The target was the bacterial molybdopterin synthase sulfur carrier subunit.

Target sequence: MVKVHIPQLFRQQAGGATTVEATGTTLREIVADLVRQFPALENRVIDDAGIRPEILLAVGADEAFDANQAVAPGSEVFILPAIAGG

Starting binder: SNLDDAPLSDAERREFRREAARFADRVLDAFDEAMRAAGIEGEDLAENEGDVETFVQVRVRARARSLSKSQARLLMEVAAEKLEEYKARKRAAQ

The two are predicted to dock like this:
């Protein structure tokens, strides 16, 4: 189980939840489980091309750049709006 | 890394504090801009405090990878100060 912190950006799509428990061993799997719970999030965080450019994902305090990176059990994942980038 | 853990001189400390403050301000401004672009403005601080705290931590940690231990420690101190000022400003605006 991984605790996923839902930003205000997606609060309505996540039914008002601030945190959601999800299962998965990679960010892609964890986000897929999140989408199973809240279908309105489909393709909002991760899509076929990877992490959406408007989204910053962090595992703990470390920014993630690879949707397929492993996430250890008991980790905390943060979905955040990204800083304007390239 | 070949980083030293020697204390910063007074002059180095003042210079780096200014640099760290500019960095922290840029991070907080970027957070506000991203929230605005997402259509989230003038919001209840309580709903956003976790988000902005995490955002600052992520950016500070990324910056600290190129810093000495003394500089990283000071960056974290300055960022924490700026974050508290940011929260105070948002509470006053509610």
């Amino acid at each position: 189980m991984v605790k996923v912190h839902i930003p205000q950006l997606f609060r309505q799509q996540a039914g008002g939840a601030t945190t959601v428990e999800a299962t998965g061993t990679t960010l892609r799997e964890i986000v897929a489980d999140l989408v199973r719970q809240f279908p309105a999030l489909e393709n909002r965080v991760i899509d076929d091309a990877g992490i959406r450019p408007e989204i910053l994902l962090a595992v703990g305090a470390d920014e993630a750049f690879d949707a397929n990176q492993a996430v250890a059990p008991g980790s905390e994942v943060f979905i955040l709006p990204a800083i304007a980038g390239g | 890394s070949n980083l030293d853990d020697a204390p910063l001189s007074d002059a180095e400390r003042r210079e780096f504090r200014r640099e760290a403050a500019r960095f922290a301000d840029r991070v907080l401004d970027a957070f506000d801009e991203a929230m605005r672009a997402a259509g989230i403005e003038g919001e209840d601080l309580a709903e956003n405090e976790g988000d902005v705290e995490t955002f600052v931590q992520v950016r500070v940690r990324a910056r600290a990878r190129s810093l000495s231990k003394s500089q990283a420690r000071l960056l974290m101190e300055v960022a924490a100060e700026k974050l508290e000022e940011y929260k105070a400003r948002k509470r006053a605006a509610q």

All structures and outcomes here came from computational prediction, not from laboratory measurement.

The first mutant, E47N/D51S/T54V/V58I, altered the binder's second helix. Glu47 had grazed target Gln8 and Arg11, while Asp51 had packed on target Pro7 and Leu80 and hydrogen-bonded to the Gln8 backbone. Thr54 had rested on target Phe78 and Leu80, and Val58 on target Leu56, Ala61 and Glu63. The mutant underperformed the start in silico. It could not be placed reliably, and no single edit could be blamed.

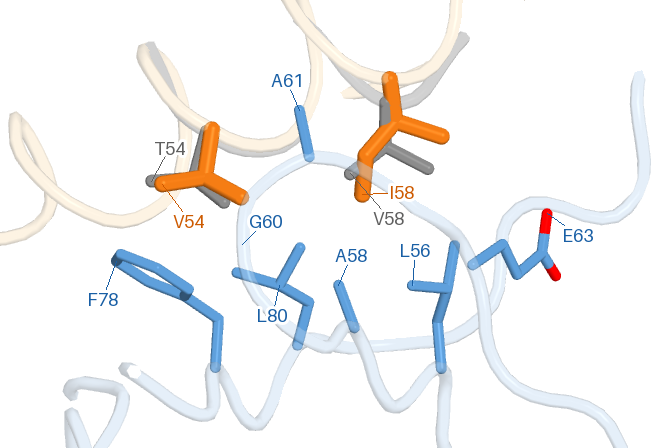
V58I and T54V near target Leu56, Phe78 and Leu80, with old side chains gray, new ones orange and target residues blue. Only one of the repeated predictions is pictured each time, with dashes for its possible hydrogen bonds; the text goes by what most predictions agree on, which may be fewer bonds.

T54A shortened the binder threonine lying against target Phe78 and Leu80. It was predicted to be highly advantageous and became the best design so far. Alanine kept both contacts, and binder Glu47 now packed on target Gln8 and formed a salt bridge with Arg11. A small side chain without a hydroxyl probably sat more comfortably on this hydrophobic patch.

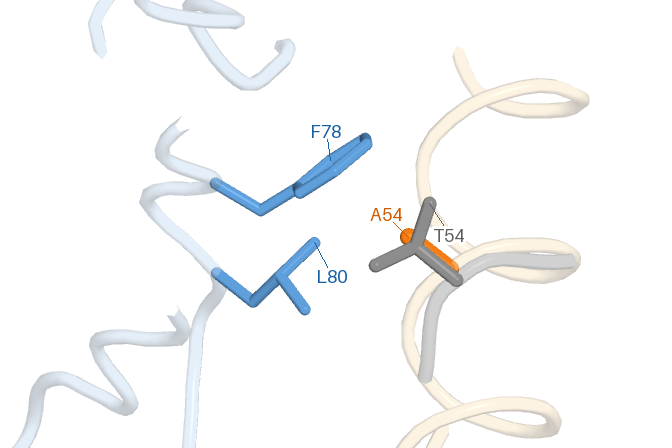
T54A beside target Phe78 and Leu80.

A34F/M35S/E47S/N48Y, made on the T54A design, spanned two binder helices. Ala34 had packed on target Pro81 and Ala82. Met35, Glu47 and Asn48 had all touched target Gln8, with Glu47 also pairing with Arg11. The combination was predicted to be very damaging. No dependable arrangement emerged, perhaps because of crowding by the aromatic rings or loss of the salt bridge.

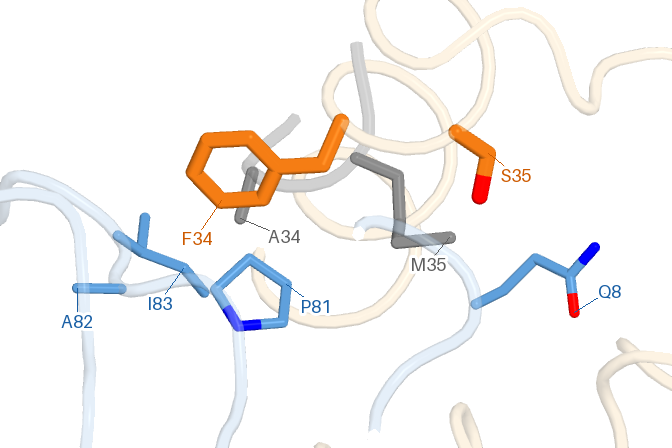
A34F and M35S near target Gln8, Pro81, Ala82 and Ile83.

A34Q/E47D/D51Y changed the binder's contacts with target Pro81 and Ala82 (Ala34), Gln8 and Arg11 (Glu47), and Pro7, Gln8 and Leu80 (Asp51). It fell far short of the best design so far in silico, and its position was uncertain. Tyrosine may have been too large to reproduce the aspartate's hydrogen bond, though the other edits could have contributed.

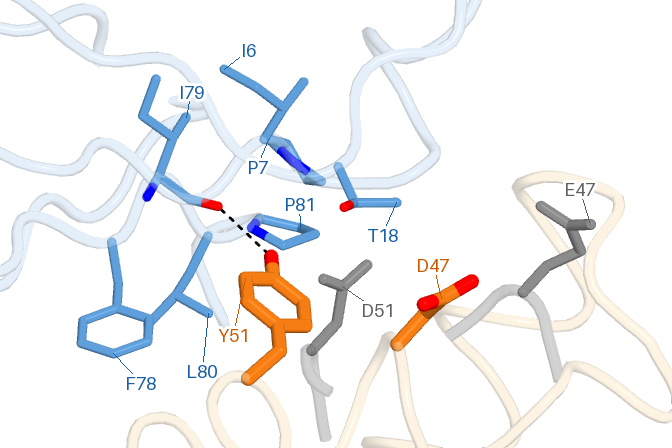
D51Y and E47D near target Pro7, Phe78 and Leu80.

E47L replaced the binder glutamate that packed on target Gln8 and paired with Arg11. This was predicted to be harmful. Leucine still touched Gln8, and binder Glu43 gained a hydrogen bond to it, but the salt bridge was gone. In this background, the charge pair was apparently worth more than the new bond.

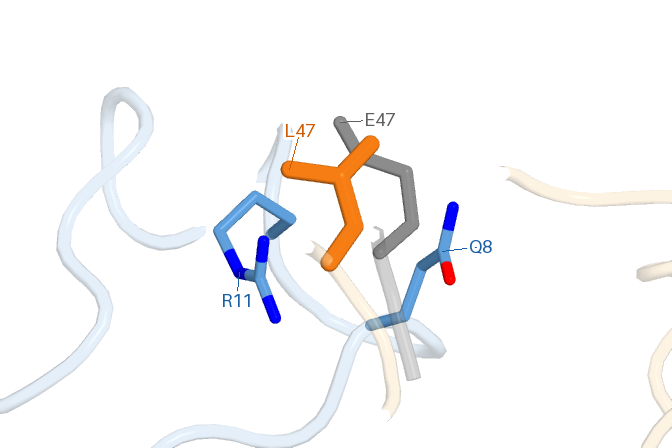
E47L beside target Gln8 and Arg11.

D51W/F55L/V58Y/R59Q ran along the binder's second helix. Asp51 had engaged target Pro7, Gln8 and Leu80, Phe55 had touched target Leu56, Val58 had met target Leu56, Ala61 and Glu63, and Arg59 had paired with that glutamate. The mutant underperformed badly in silico, with no credible docking. Adding large rings while removing charges plausibly spoiled the fit.

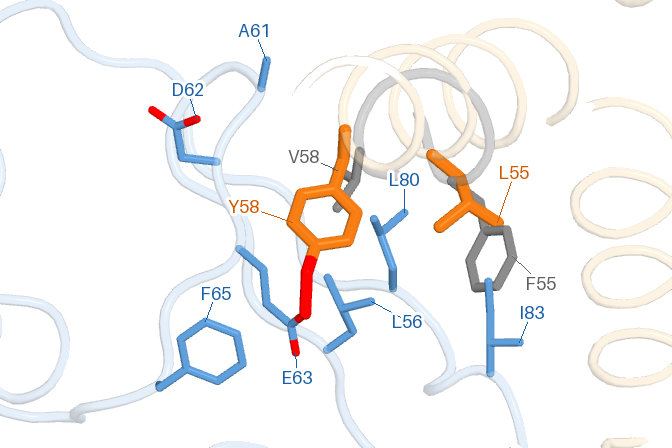
V58Y and F55L near target Leu56, Ala61, Glu63 and Leu80.

In E47D/F55H/Q57E, binder Glu47 had contacted target Gln8 and Arg11, Phe55 had leaned on target Leu56, and Gln57 had only brushed target Ala61. The edits were predicted to be severely harmful, and the complex was poorly defined. Histidine may have been too polar for Leu56, or the new glutamate may have been repelled by the target's acidic Asp62–Glu63 loop.

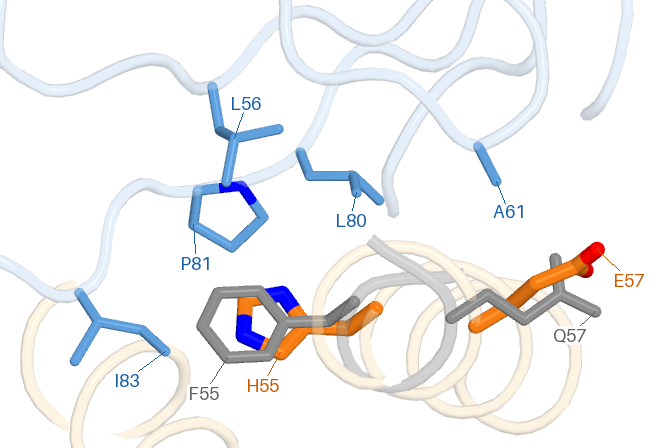
F55H and Q57E near target Leu56, Ala61 and Leu80.

V58I added a carbon to the binder valine facing target Leu56, Ala61 and Glu63. It was predicted to be tolerated, without a clear gain, so T54A remained the best design so far. Isoleucine also reached target Ala58. Binder Ala38, Phe55 and Gln57 gained packing on target Leu9, Leu80 and Ala61 respectively, while binder Ala54 lost Leu80. The site seemed to have room for modest growth.

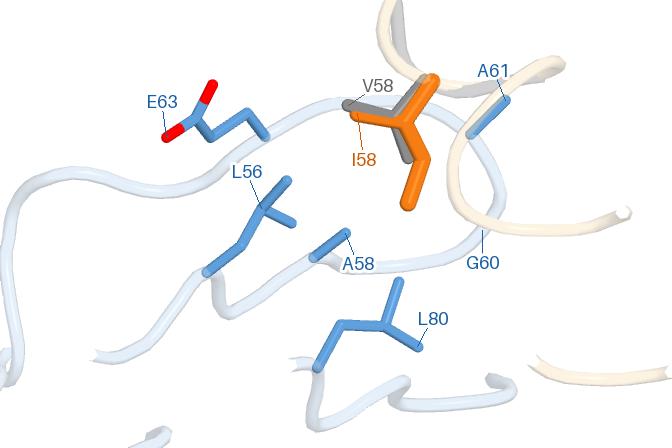
V58I among target Leu56, Ala58, Ala61 and Glu63.

A30S/N48V/Q57R changed binder Asn48, which had packed on target Gln8, along with Ala30 and Gln57, which had skimmed target Ile83 and Ala61. The mutant outperformed T54A in silico, and all three edits were carried forward. Ser30 stayed peripheral, Val48 kept the Gln8 contact, and Arg57 packed on Ala61. Binder Ala34 gained target Ile83, while binder Met35 and Glu47 stopped packing on Gln8. A positive charge near the acidic loop may have helped, but no edit was tested alone.

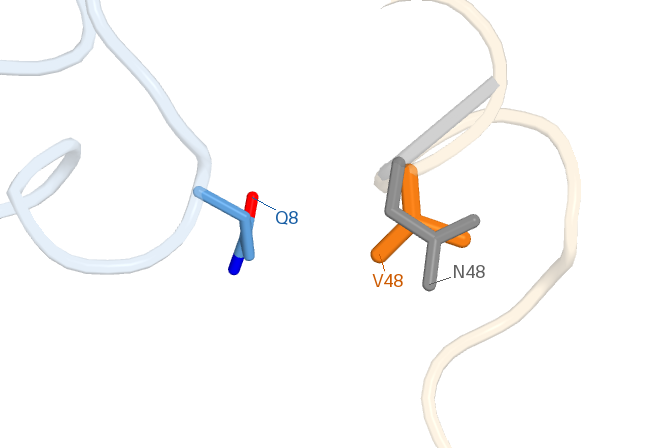
N48V beside target Gln8.

F31A/A38L/D51I/F55M followed on that design. Binder Phe31 and Ala38 had lightly touched target Pro81 and Leu9, Asp51 had held target Pro7 and the Gln8 backbone, and Phe55 had packed on target Leu56. The set was predicted to be very damaging and gave no trustworthy placement. Isoleucine could not supply a side-chain hydrogen bond, and losing the phenylalanines may also have loosened the binder's core.

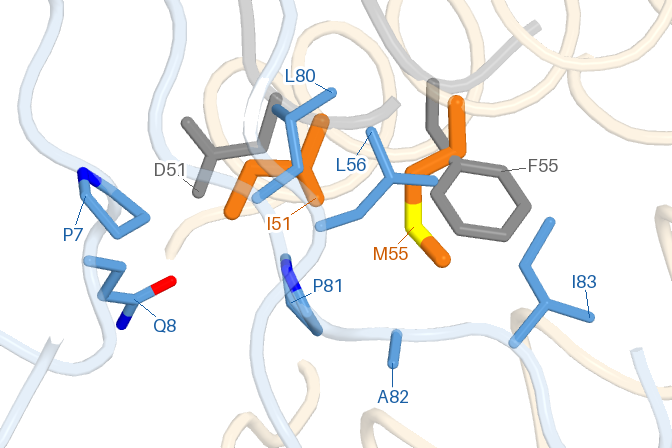
D51I and F55M near target Pro7, Gln8, Leu56 and Leu80.

A54P put proline in the binder's second helix, where alanine met target Phe78 and Leu80. It was predicted to be harmless but offered no advantage and was not kept. Proline retained both contacts. Binder Asp51 gained a hydrogen bond to target His5 and packing on Leu80, and binder Ala38 reached target Leu9, while binder Val48 left target Gln8. Proline's compact, nonpolar ring probably suited the patch, despite its tendency to disturb helices.

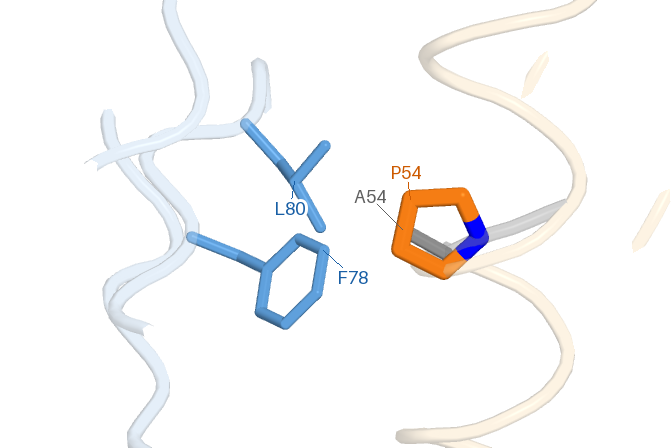
A54P beside target Phe78 and Leu80.

D51T/R59L/R65H replaced charged binder residues: Asp51 at target Pro7 and Gln8, and Arg59 and Arg65, salt-bridged to target Glu63 and Asp62. In silico it underperformed by a wide margin. The binder found no convincing position, possibly because polar anchors were weakened at both ends of the interface.

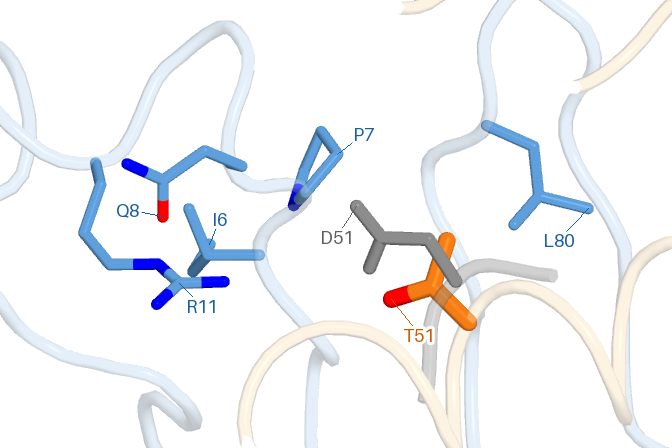
D51T near target Pro7, Gln8, Arg11 and Leu80.

In F31W/I40L/E47L/V58I, binder Phe31 had grazed target Pro81, and loop residue Ile40 had packed on target Gln8 and Leu9. Glu47 had paired with target Arg11, and Val58 had touched target Leu56, Ala61 and Glu63. Together the edits were predicted to be helpful, making this the best design so far. Trp31 packed on Pro81, Leu40 kept only Leu9, Leu47 traded the salt bridge for packing on Gln8, and Ile58 added target Ala58. Binder Glu43 hydrogen-bonded to Gln8, and binder Asp51 regained target Leu80. E47L and V58I had not helped individually on an earlier design, so the gain may have come from the other edits or from the changed context.

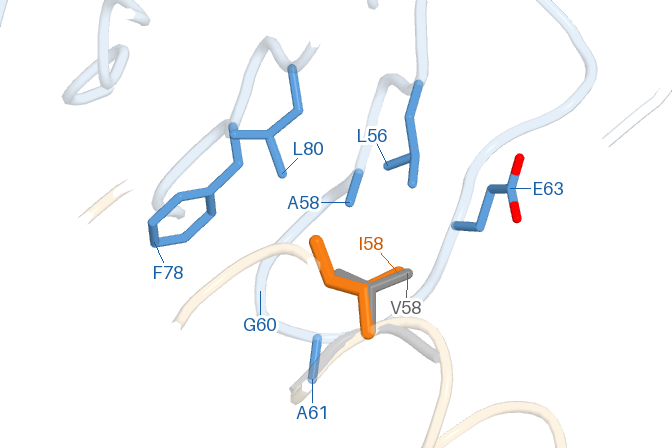
V58I among target Leu56, Ala58, Ala61 and Glu63.

I58M altered the new binder isoleucine, which lay against target Leu56, Ala58, Ala61 and Glu63. The edit was predicted to be strongly damaging. Methionine touched the same residues, so the contacts did not explain the drop. The site may prefer the compact, branched shape shared by valine and isoleucine.

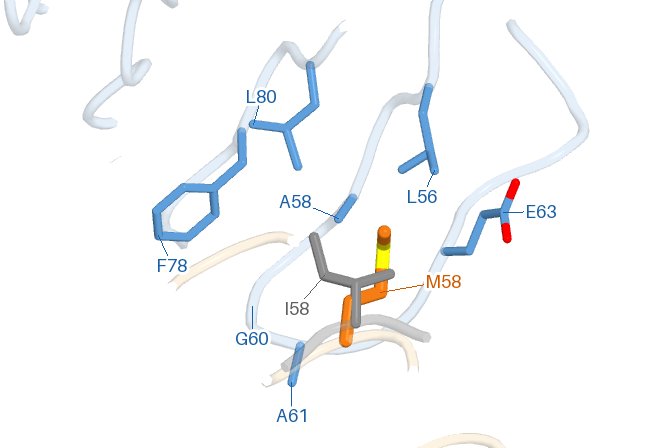
I58M among target Leu56, Ala58, Ala61 and Glu63.

A38I/L47I/A54G changed binder Ala38, at the edge of target Leu9, Leu47, on target Gln8, and Ala54, on target Phe78 and Leu80. It greatly underperformed the best design so far in silico. Ile38 packed on target Leu9 and Pro81, and Ile47 kept Gln8, but Gly54 retained only a faint touch on Leu80. Binder Leu40 lost Leu9, and binder Glu43 lost Gln8 entirely. Glycine may have left the hydrophobic patch uncovered, or Ile38 may have displaced the neighboring loop.

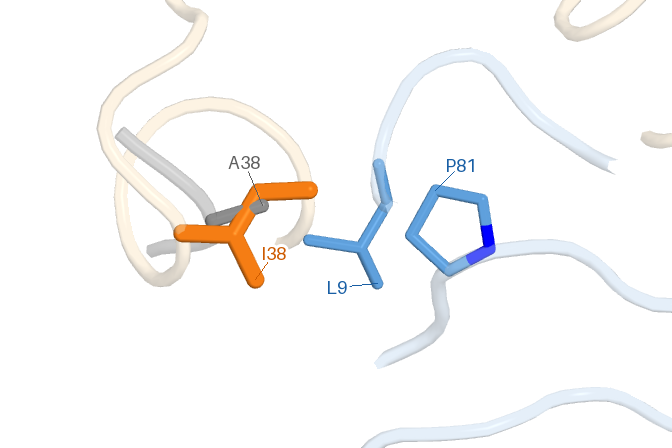
A38I beside target Leu9 and Pro81.

In E33T/R57N/R59F, binder Glu33 had packed on target Ile83, Arg57 had brushed target Ala61 and Phe78, and Arg59 had paired with target Glu63. This mutant was predicted to be very harmful. Thr33 made no lasting contact, Asn57 only grazed Ala61, and Phe59 packed on target Leu56, while binder Ile58 lost Leu56 and Glu63. New contacts from binder Ser30 to Ile83 and a salt bridge from binder Asp51 to target Arg11 did not compensate. Removing positive charge near the acidic loop was a plausible cause.

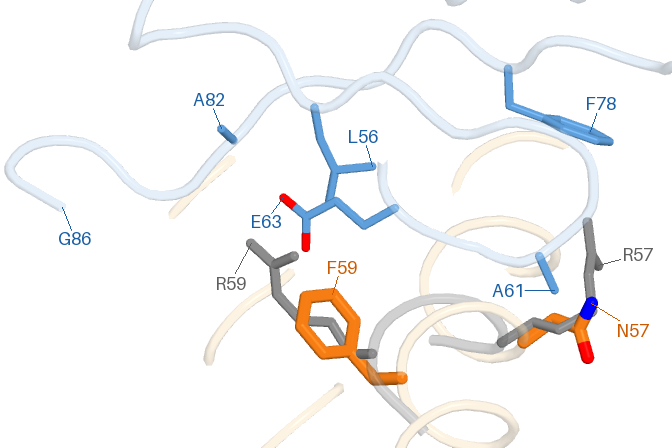
R59F and R57N near target Leu56, Ala61, Glu63 and Phe78.

The best design overall carried A30S/F31W/I40L/E47L/N48V/T54A/Q57R/V58I. It far outperformed the start in silico and had a confidently predicted interface.

Final binder: SNLDDAPLSDAERREFRREAARFADRVLDSWDEAMRAAGLEGEDLALVEGDVEAFVRIRVRARARSLSKSQARLLMEVAAEKLEEYKARKRAAQ

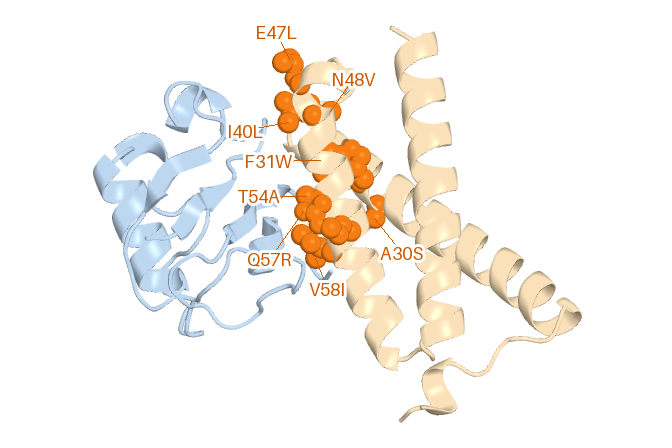
The final complex, with the target pale blue, the binder pale orange and side chains that differ from the start as orange spheres.

The predictions favored a compact, nonpolar center on the binder's second helix: alanine at 54 (proline was tolerated) against target Phe78 and Leu80, and valine or isoleucine, rather than methionine, at 58 against target Leu56 and Ala61. The remaining preferences rested mostly on combined edits and were less certain. Binder Phe55 covered target Leu56, Asp51 hydrogen-bonded to the target's Gln8 backbone, and Arg59, Arg61 and Arg65 complemented target Asp62 and Glu63. On the binder, Trp31 and a small Ala34 suited target Pro81, while Leu40, Glu43, Leu47 and Val48 lined target Gln8 and Leu9, although leucine at 47 had been unfavorable alone. The predictions argued against replacing Asp51, Phe55 or Arg59, enlarging Ala34 or Ala38, or shrinking position 54 to glycine.